How does a small protein cover a greasy helical surface while satisfying the polar groups around it? That is the problem posed by our target, a DUF6957 family protein from Pseudomonas, whose site combines methionine, leucine and phenylalanine with scattered charges and neighboring strands.

The target sequence: MSKGHILKAAAIAGMDKFMALARIAAGISDSAHKLKGSELSDEELICRAQELFPTKPYCLVRDWVLVDVNDSALLRLPQGVQPRVVFAGKVIDDQAERFDRPKWIRSTFEVSFTEGYFFESMNTVYVLSGDGARANCDWIVLDGVF

Our starting minibinder, 94 residues long: DDEALKNFIRNLVSAFLNFVKNIHQIAKDFEPESEEEREIVIDIFKAEKKYIKEFVKILKESKSESALEVLEEFKDEIENFLEEIDEAIEEAES

Structure prediction before any mutation:
Amino acid sequence: MSKGHILKAAAIAGMDKFMALARIAAGISDSAHKLKGSELSDEELICRAQELFPTKPYCLVRDWVLVDVNDSALLRLPQGVQPRVVFAGKVIDDQAERFDRPKWIRSTFEVSFTEGYFFESMNTVYVLSGDGARANCDWIVLDGVF
Amino acid sequence: DDEALKNFIRNLVSAFLNFVKNIHQIAKDFEPESEEEREIVIDIFKAEKKYIKEFVKILKESKSESALEVLEEFKDEIENFLEEIDEAIEEAES
């Protein structure tokens, strides 16, 4: 495959991912409602996350949306794993990375959700800083980014 | 009040436009070694235009106040970038 074909394929793959995210943003808009953020500072939230989850890396985020999957019966989730994910538009501090952080994130499904601000996925604790939102969405809309 | 949703959408639009602008610059700097590669560069430019228009369409058709407000914030940037892409296509096809 030529360098030109590789560039085109990478460009299209990246733009397709953003199209899927646009469809999610559209799909959650009617159901979205505000969740008031913690009164704790970013530093206090990180400290608490490390107390609660001493062996799991944290990822501090802002501009987050918790999304419930409406038709979760279609999912084959492990016992105890909940049909909810978090999207965040801004990563503030990602403990697992040494360099630049991604601009936005999509979590895997919820293993636990503690004290309203500590969203535990299989490999990461997403620490929800500032105000956010909660919404719901059909799996068919979300599937494009999984 | 959906300020969190609006911020999420703003970050999404910004990230998308930055991604496409980076692709555009890489494609403009690409030096094709064949007619096939030149046509691939043109295809990339046309895809940029198609995807930007569809991205905007998806958000507009949602009727979300937050999405519409964010699109208005980026209106001039989007219009200017689409014109830049058109100029690149015309140059590459000439």

All structures here are computed, and the effects on binding are estimates that no experiment has tested. Each mutant is made from the running best, initially this starting design, and compared with it.

## Mutant 1: both interface helices

We begin with N11->P, F16->M and Y51->F. In the binder's first helix, N11 hydrogen-bonds to target D63 and G89, and F16 touches target F18. In the second, Y51 hydrogen-bonds to target D16.

This mutant is expected to be a weaker binder. M16 keeps its contact, but the hydrogen bonds disappear, and proline may strain the helix. We cannot separate these effects.

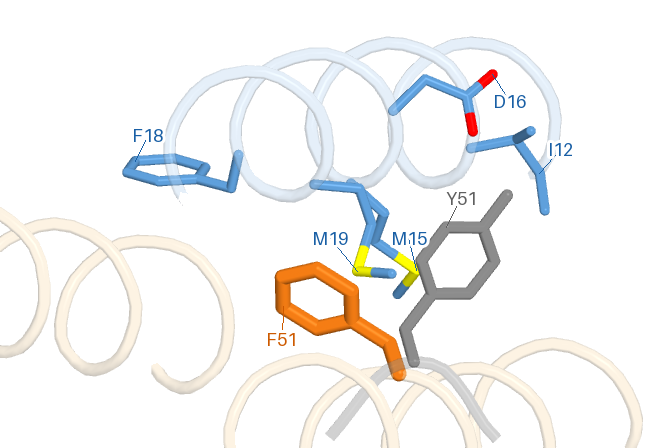
Y51->F near target M15, D16 and M19, with the old side chain gray, the new one orange and target residues blue. Throughout, dashed lines are the polar contacts of just the one model drawn; the text counts only contacts that most of the models share.

## Mutant 2: an acid at 26

I26->E replaces a first-helix isoleucine that rests against target L7. Predicted binding is about the same, so we keep isoleucine. Glutamate still touches that leucine, perhaps through its nonpolar stem.

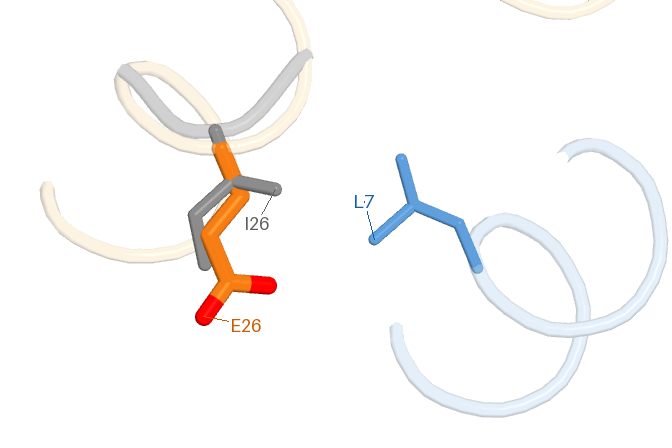
I26->E beside target L7.

## Mutant 3: a base at 26

I26->R offers target L7 the opposite charge. We expect an equally strong binder, and the running best stays. The contact again survives, suggesting that charge matters little here.

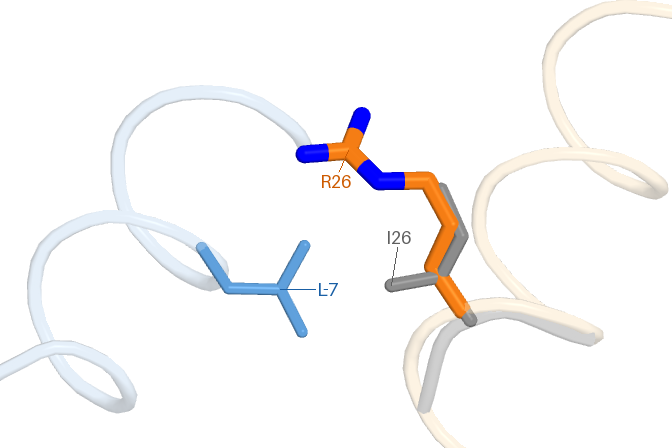
I26->R beside target L7.

## Mutant 4: three hydrophobic positions

Next come L5->V, F30->E and I58->W. Binder L5 touches target I28, S29 and A32; loop residue F30 meets target K3 and G4; I58 lies against target M19, A22 and R23.

A weaker binder is expected. E30 forms a salt bridge with target K3, but V5 loses target A32 and W58 loses target A22. Poorer packing overall may outweigh the new charge pair.

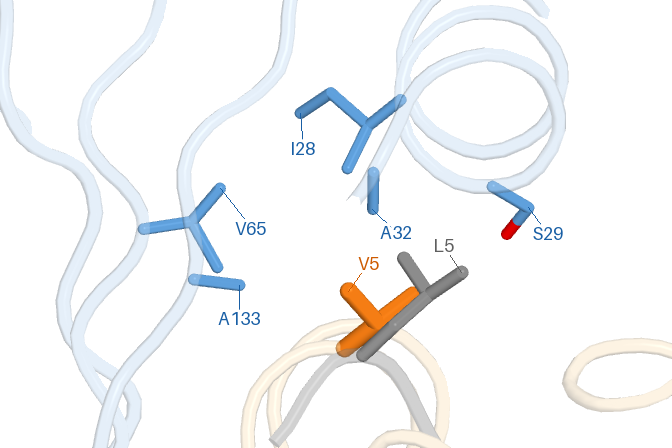
L5->V near target I28, S29 and A32.

## Mutant 5: polar for polar

Consider N7->S, D43->E and S66->T. Binder N7 touches target D63, D43 forms a salt bridge with target K8, and S66, in the third helix, has no lasting target contact.

The combination is expected to bind more weakly. The salt bridge survives and S7 hydrogen-bonds to target D63, but binder N11 loses its bond to that aspartate. These contacts do not clearly explain the decline.

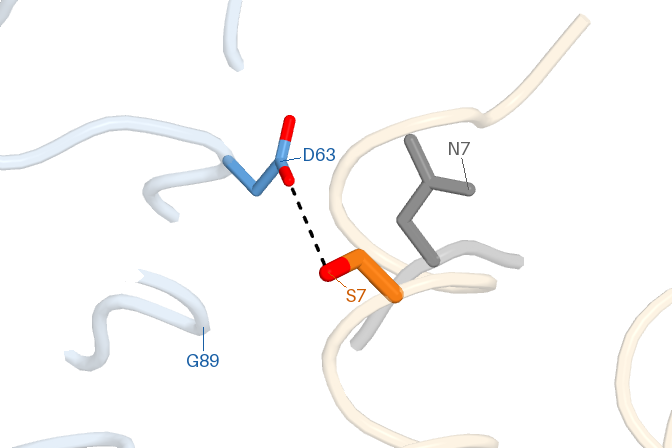
N7->S near target D63 and G89.

## Mutant 6: histidine at 51

Y51->H alters the ring that lies on target M15 and M19 and bonds to target D16. Expected strength is essentially unchanged, and tyrosine stays. Histidine preserves both the methionine contacts and the hydrogen bond, which probably makes it an adequate substitute.

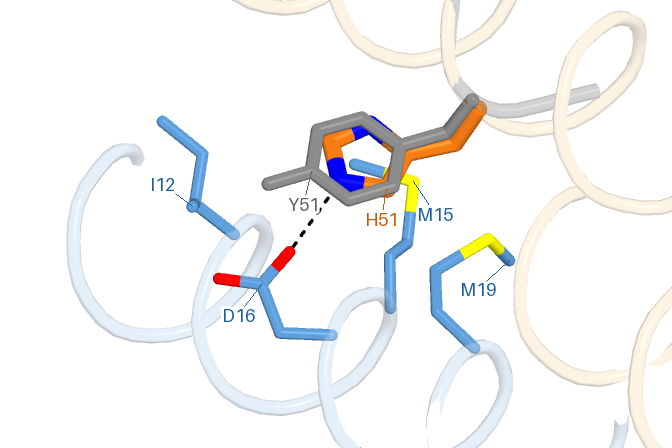
Y51->H among target M15, D16 and M19.

## Mutant 7: the amino terminus

D1->S removes the acid paired with target K34. This should be a comparable binder by prediction, and it is not carried forward. Serine finds no stable partner, so the salt bridge seems to contribute little.

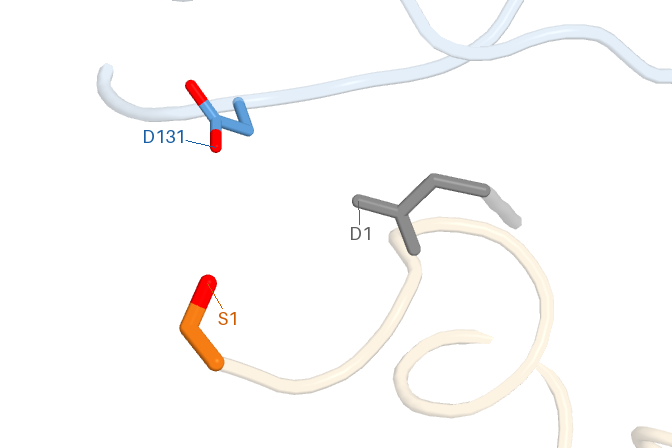
D1->S near target D131, with the old binder overlaid on the new pose.

## Mutant 8: leucine at 8

F8->L replaces a first-helix ring that sits against target strand residues V65, F87 and A88.

The mutant is expected to be a stronger binder and becomes the running best. Leucine keeps those partners and adds packing and a backbone hydrogen bond with target W104, although bonds to target D63 and H5 are lost elsewhere. The smaller, branched side chain may let the helix settle against the tryptophan's loop.

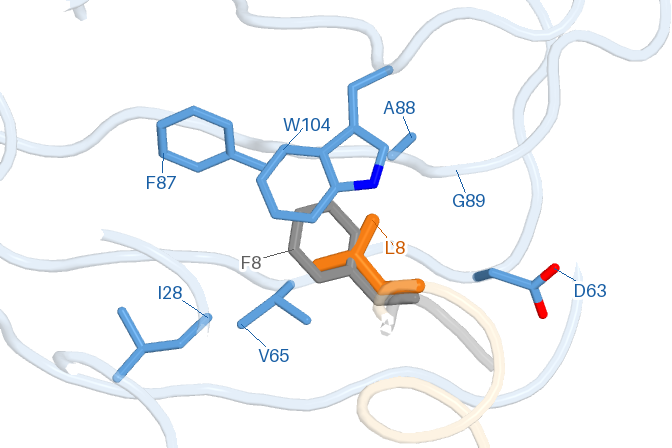
F8->L among target V65, F87, A88 and W104.

## Mutant 9: redistributing bulk

Now we add D2->N, L12->A and A15->L. Binder D2 only grazes the target around K34. L12 touches target F18, L21, A22 and W104, while A15, a turn along, touches target F18.

We expect a stronger binder, and all three changes join the running best. N2 rests on target K34, A12 retains target L21 and W104, and L15 reaches target K103 as well as F18. Moving bulk along the helix may improve the fit, but no change is tested alone.

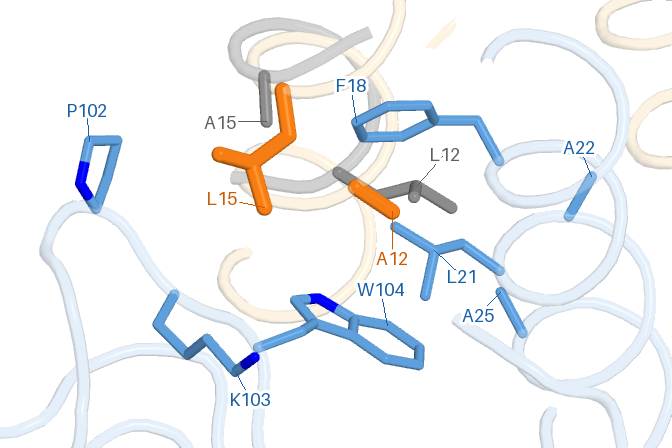
L12->A and A15->L near target F18, L21, K103 and W104.

## Mutant 10: a ring at 43

D43->Y replaces the second-helix acid paired with target K8. The prediction is neither stronger nor weaker binding, so aspartate remains. Tyrosine lies against target K8 and I12, and this packing may offset the missing salt bridge.

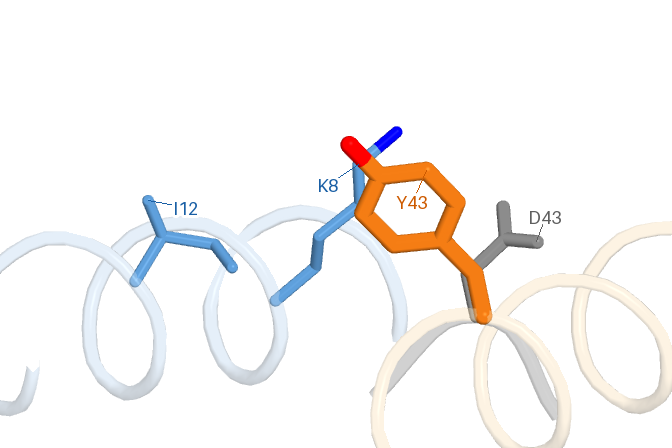
D43->Y beside target K8 and I12.

## Mutant 11: a ring at 11

N11->Y changes the asparagine that hydrogen-bonds to the backbone of target G89.

The result is expected to be a far weaker binder. Tyrosine touches the glycine without bonding to it, and binder L8 loses target V65. A compact amide probably suits this close approach to the backbone better than a large ring.

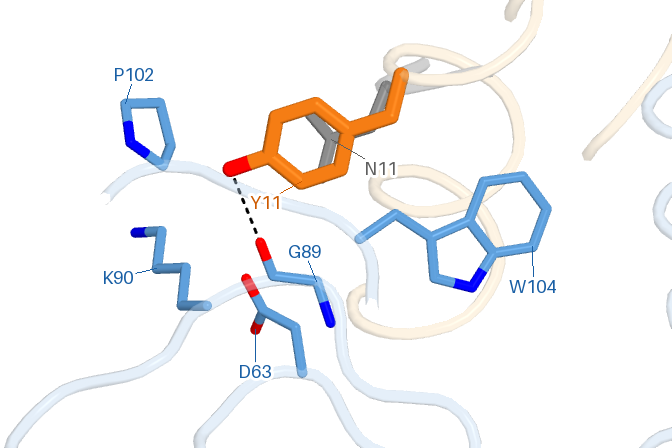
N11->Y near target D63, G89 and W104.

## Mutant 12: positions 1, 8 and 23

Here we combine D1->S, L8->F and I23->V. Binder D1 now makes a backbone hydrogen bond with target K34, L8 meets target V65, A88 and W104, and I23 touches target A11.

Much weaker binding is expected. V23 keeps its partner, S1 has none, and both F8 and A12 lose target W104. That loss is a plausible cause, though this mutant alone cannot establish it.

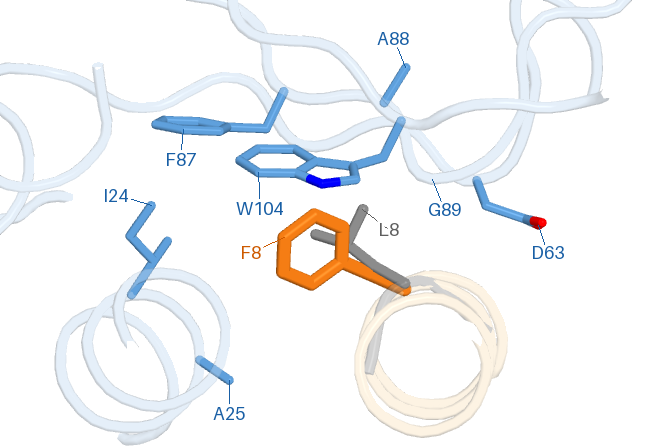
L8->F near target I24, F87, A88 and W104.

## Mutant 13: along the second helix

The changes are E36->S, E37->Y and A47->I. Binder E36 hydrogen-bonds to target H5, while E37 merely brushes the target's amino terminus and A47 skims target I12 and M15.

We expect a binder of similar strength, and the running best stands. S36 releases the histidine, Y37 meets target G4, and I47 meets target K8 and I12. Gains and losses may cancel.

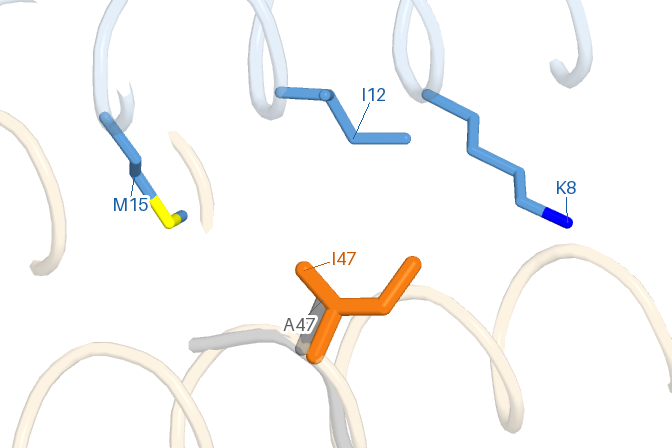
A47->I near target K8, I12 and M15.

## Mutant 14: loop and second helix

Take F30->L, E36->D and Y51->K. Binder F30 covers target K3, G4 and L7, E36 bonds to target H5, and Y51 spans target I12, M15, D16 and M19.

Expected binding holds about level, and none is adopted. L30 keeps only target L7, and D36 disengages. K51 touches target M15 and forms a salt bridge with target D16, possibly compensating for the lost packing.

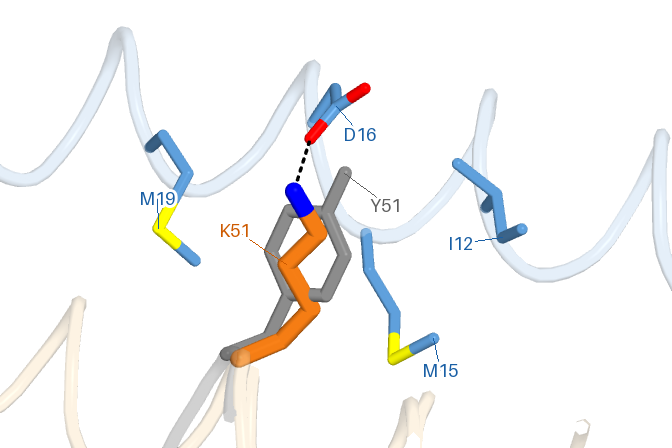
Y51->K near target M15, D16 and M19.

## Mutant 15: phenylalanine at 8

L8->F now comes alone, replacing the leucine against target V65, A88 and W104.

It is expected to be a far weaker binder. The ring touches target A25, V65 and F87, giving up both packing and the backbone bond with target W104. This change could therefore account for mutant 12, and it supports the idea that leucine allows a better fit at the tryptophan.

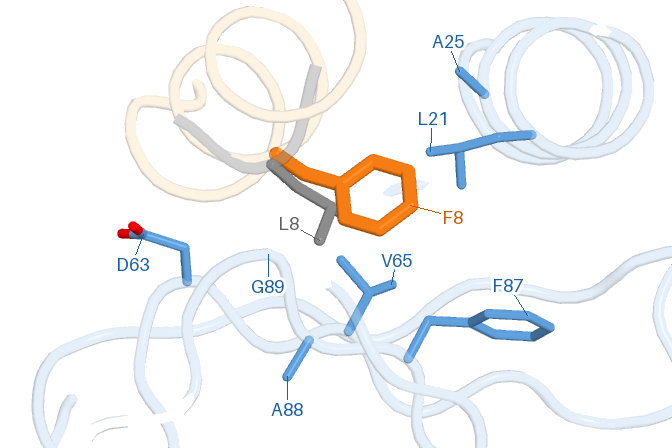
L8->F near target A25, V65 and F87.

## Mutant 16: a methyl group

A4->G removes a first-helix methyl group that touches target D63 and G132.

Here we expect a far weaker binder, and alanine stays. Glycine makes only glancing contact, the binder shifts, and its N7 loses target D63 despite new contacts forming nearby. The methyl may seat the helix, and glycine's flexibility may also loosen it.

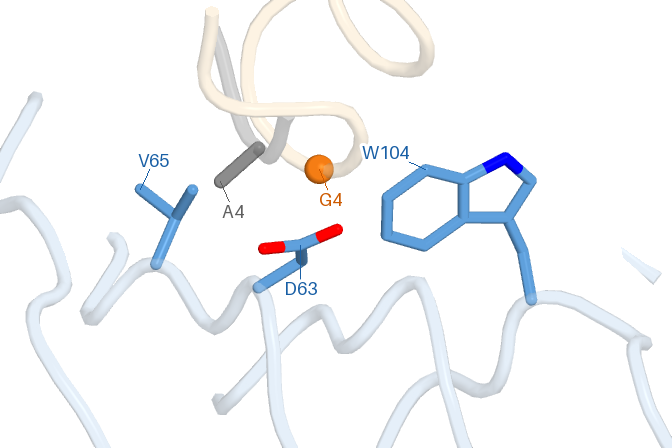
A4->G near target D63, V65 and W104, with the old binder overlaid on the new pose.

## What this target wants

The overall best is mutant 9, carrying D2->N, F8->L, L12->A and A15->L. Its interface is confidently modeled, and it is expected to be a far stronger binder than the start.

Its sequence: DNEALKNLIRNAVSLFLNFVKNIHQIAKDFEPESEEEREIVIDIFKAEKKYIKEFVKILKESKSESALEVLEEFKDEIENFLEEIDEAIEEAES

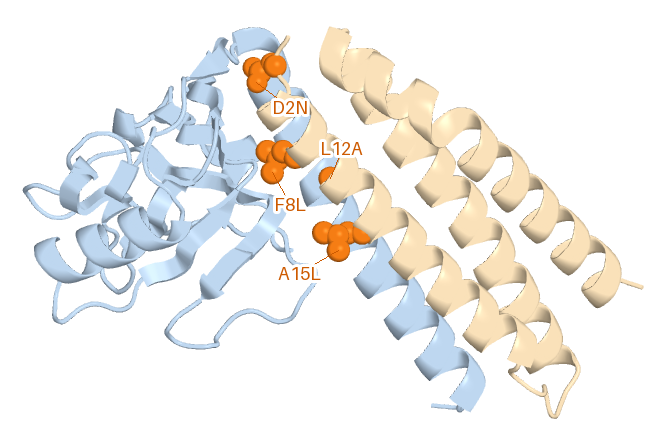
The final complex, with the target pale blue, the binder pale orange and side chains that differ from the start as orange spheres.

The predictions favor a close fit early in the binder's first helix: alanine at 4, leucine at 8 against target W104, and asparagine at 11 bonding to the backbone of target G89. They also favor a small residue at 12 with leucine at 15 and asparagine at 2, taken as a set. Binder F16, F19 and F55 cover the hydrophobic patch around target F18, though their individual importance is untested.

Farther along, the models tolerate either charge at binder position 26, an acid or tyrosine at 43, and several side chains at 51 that can pair with target D16. They most clearly disfavor glycine at 4, phenylalanine at 8 and tyrosine at 11, where the size of a side chain appears to matter as much as its chemistry.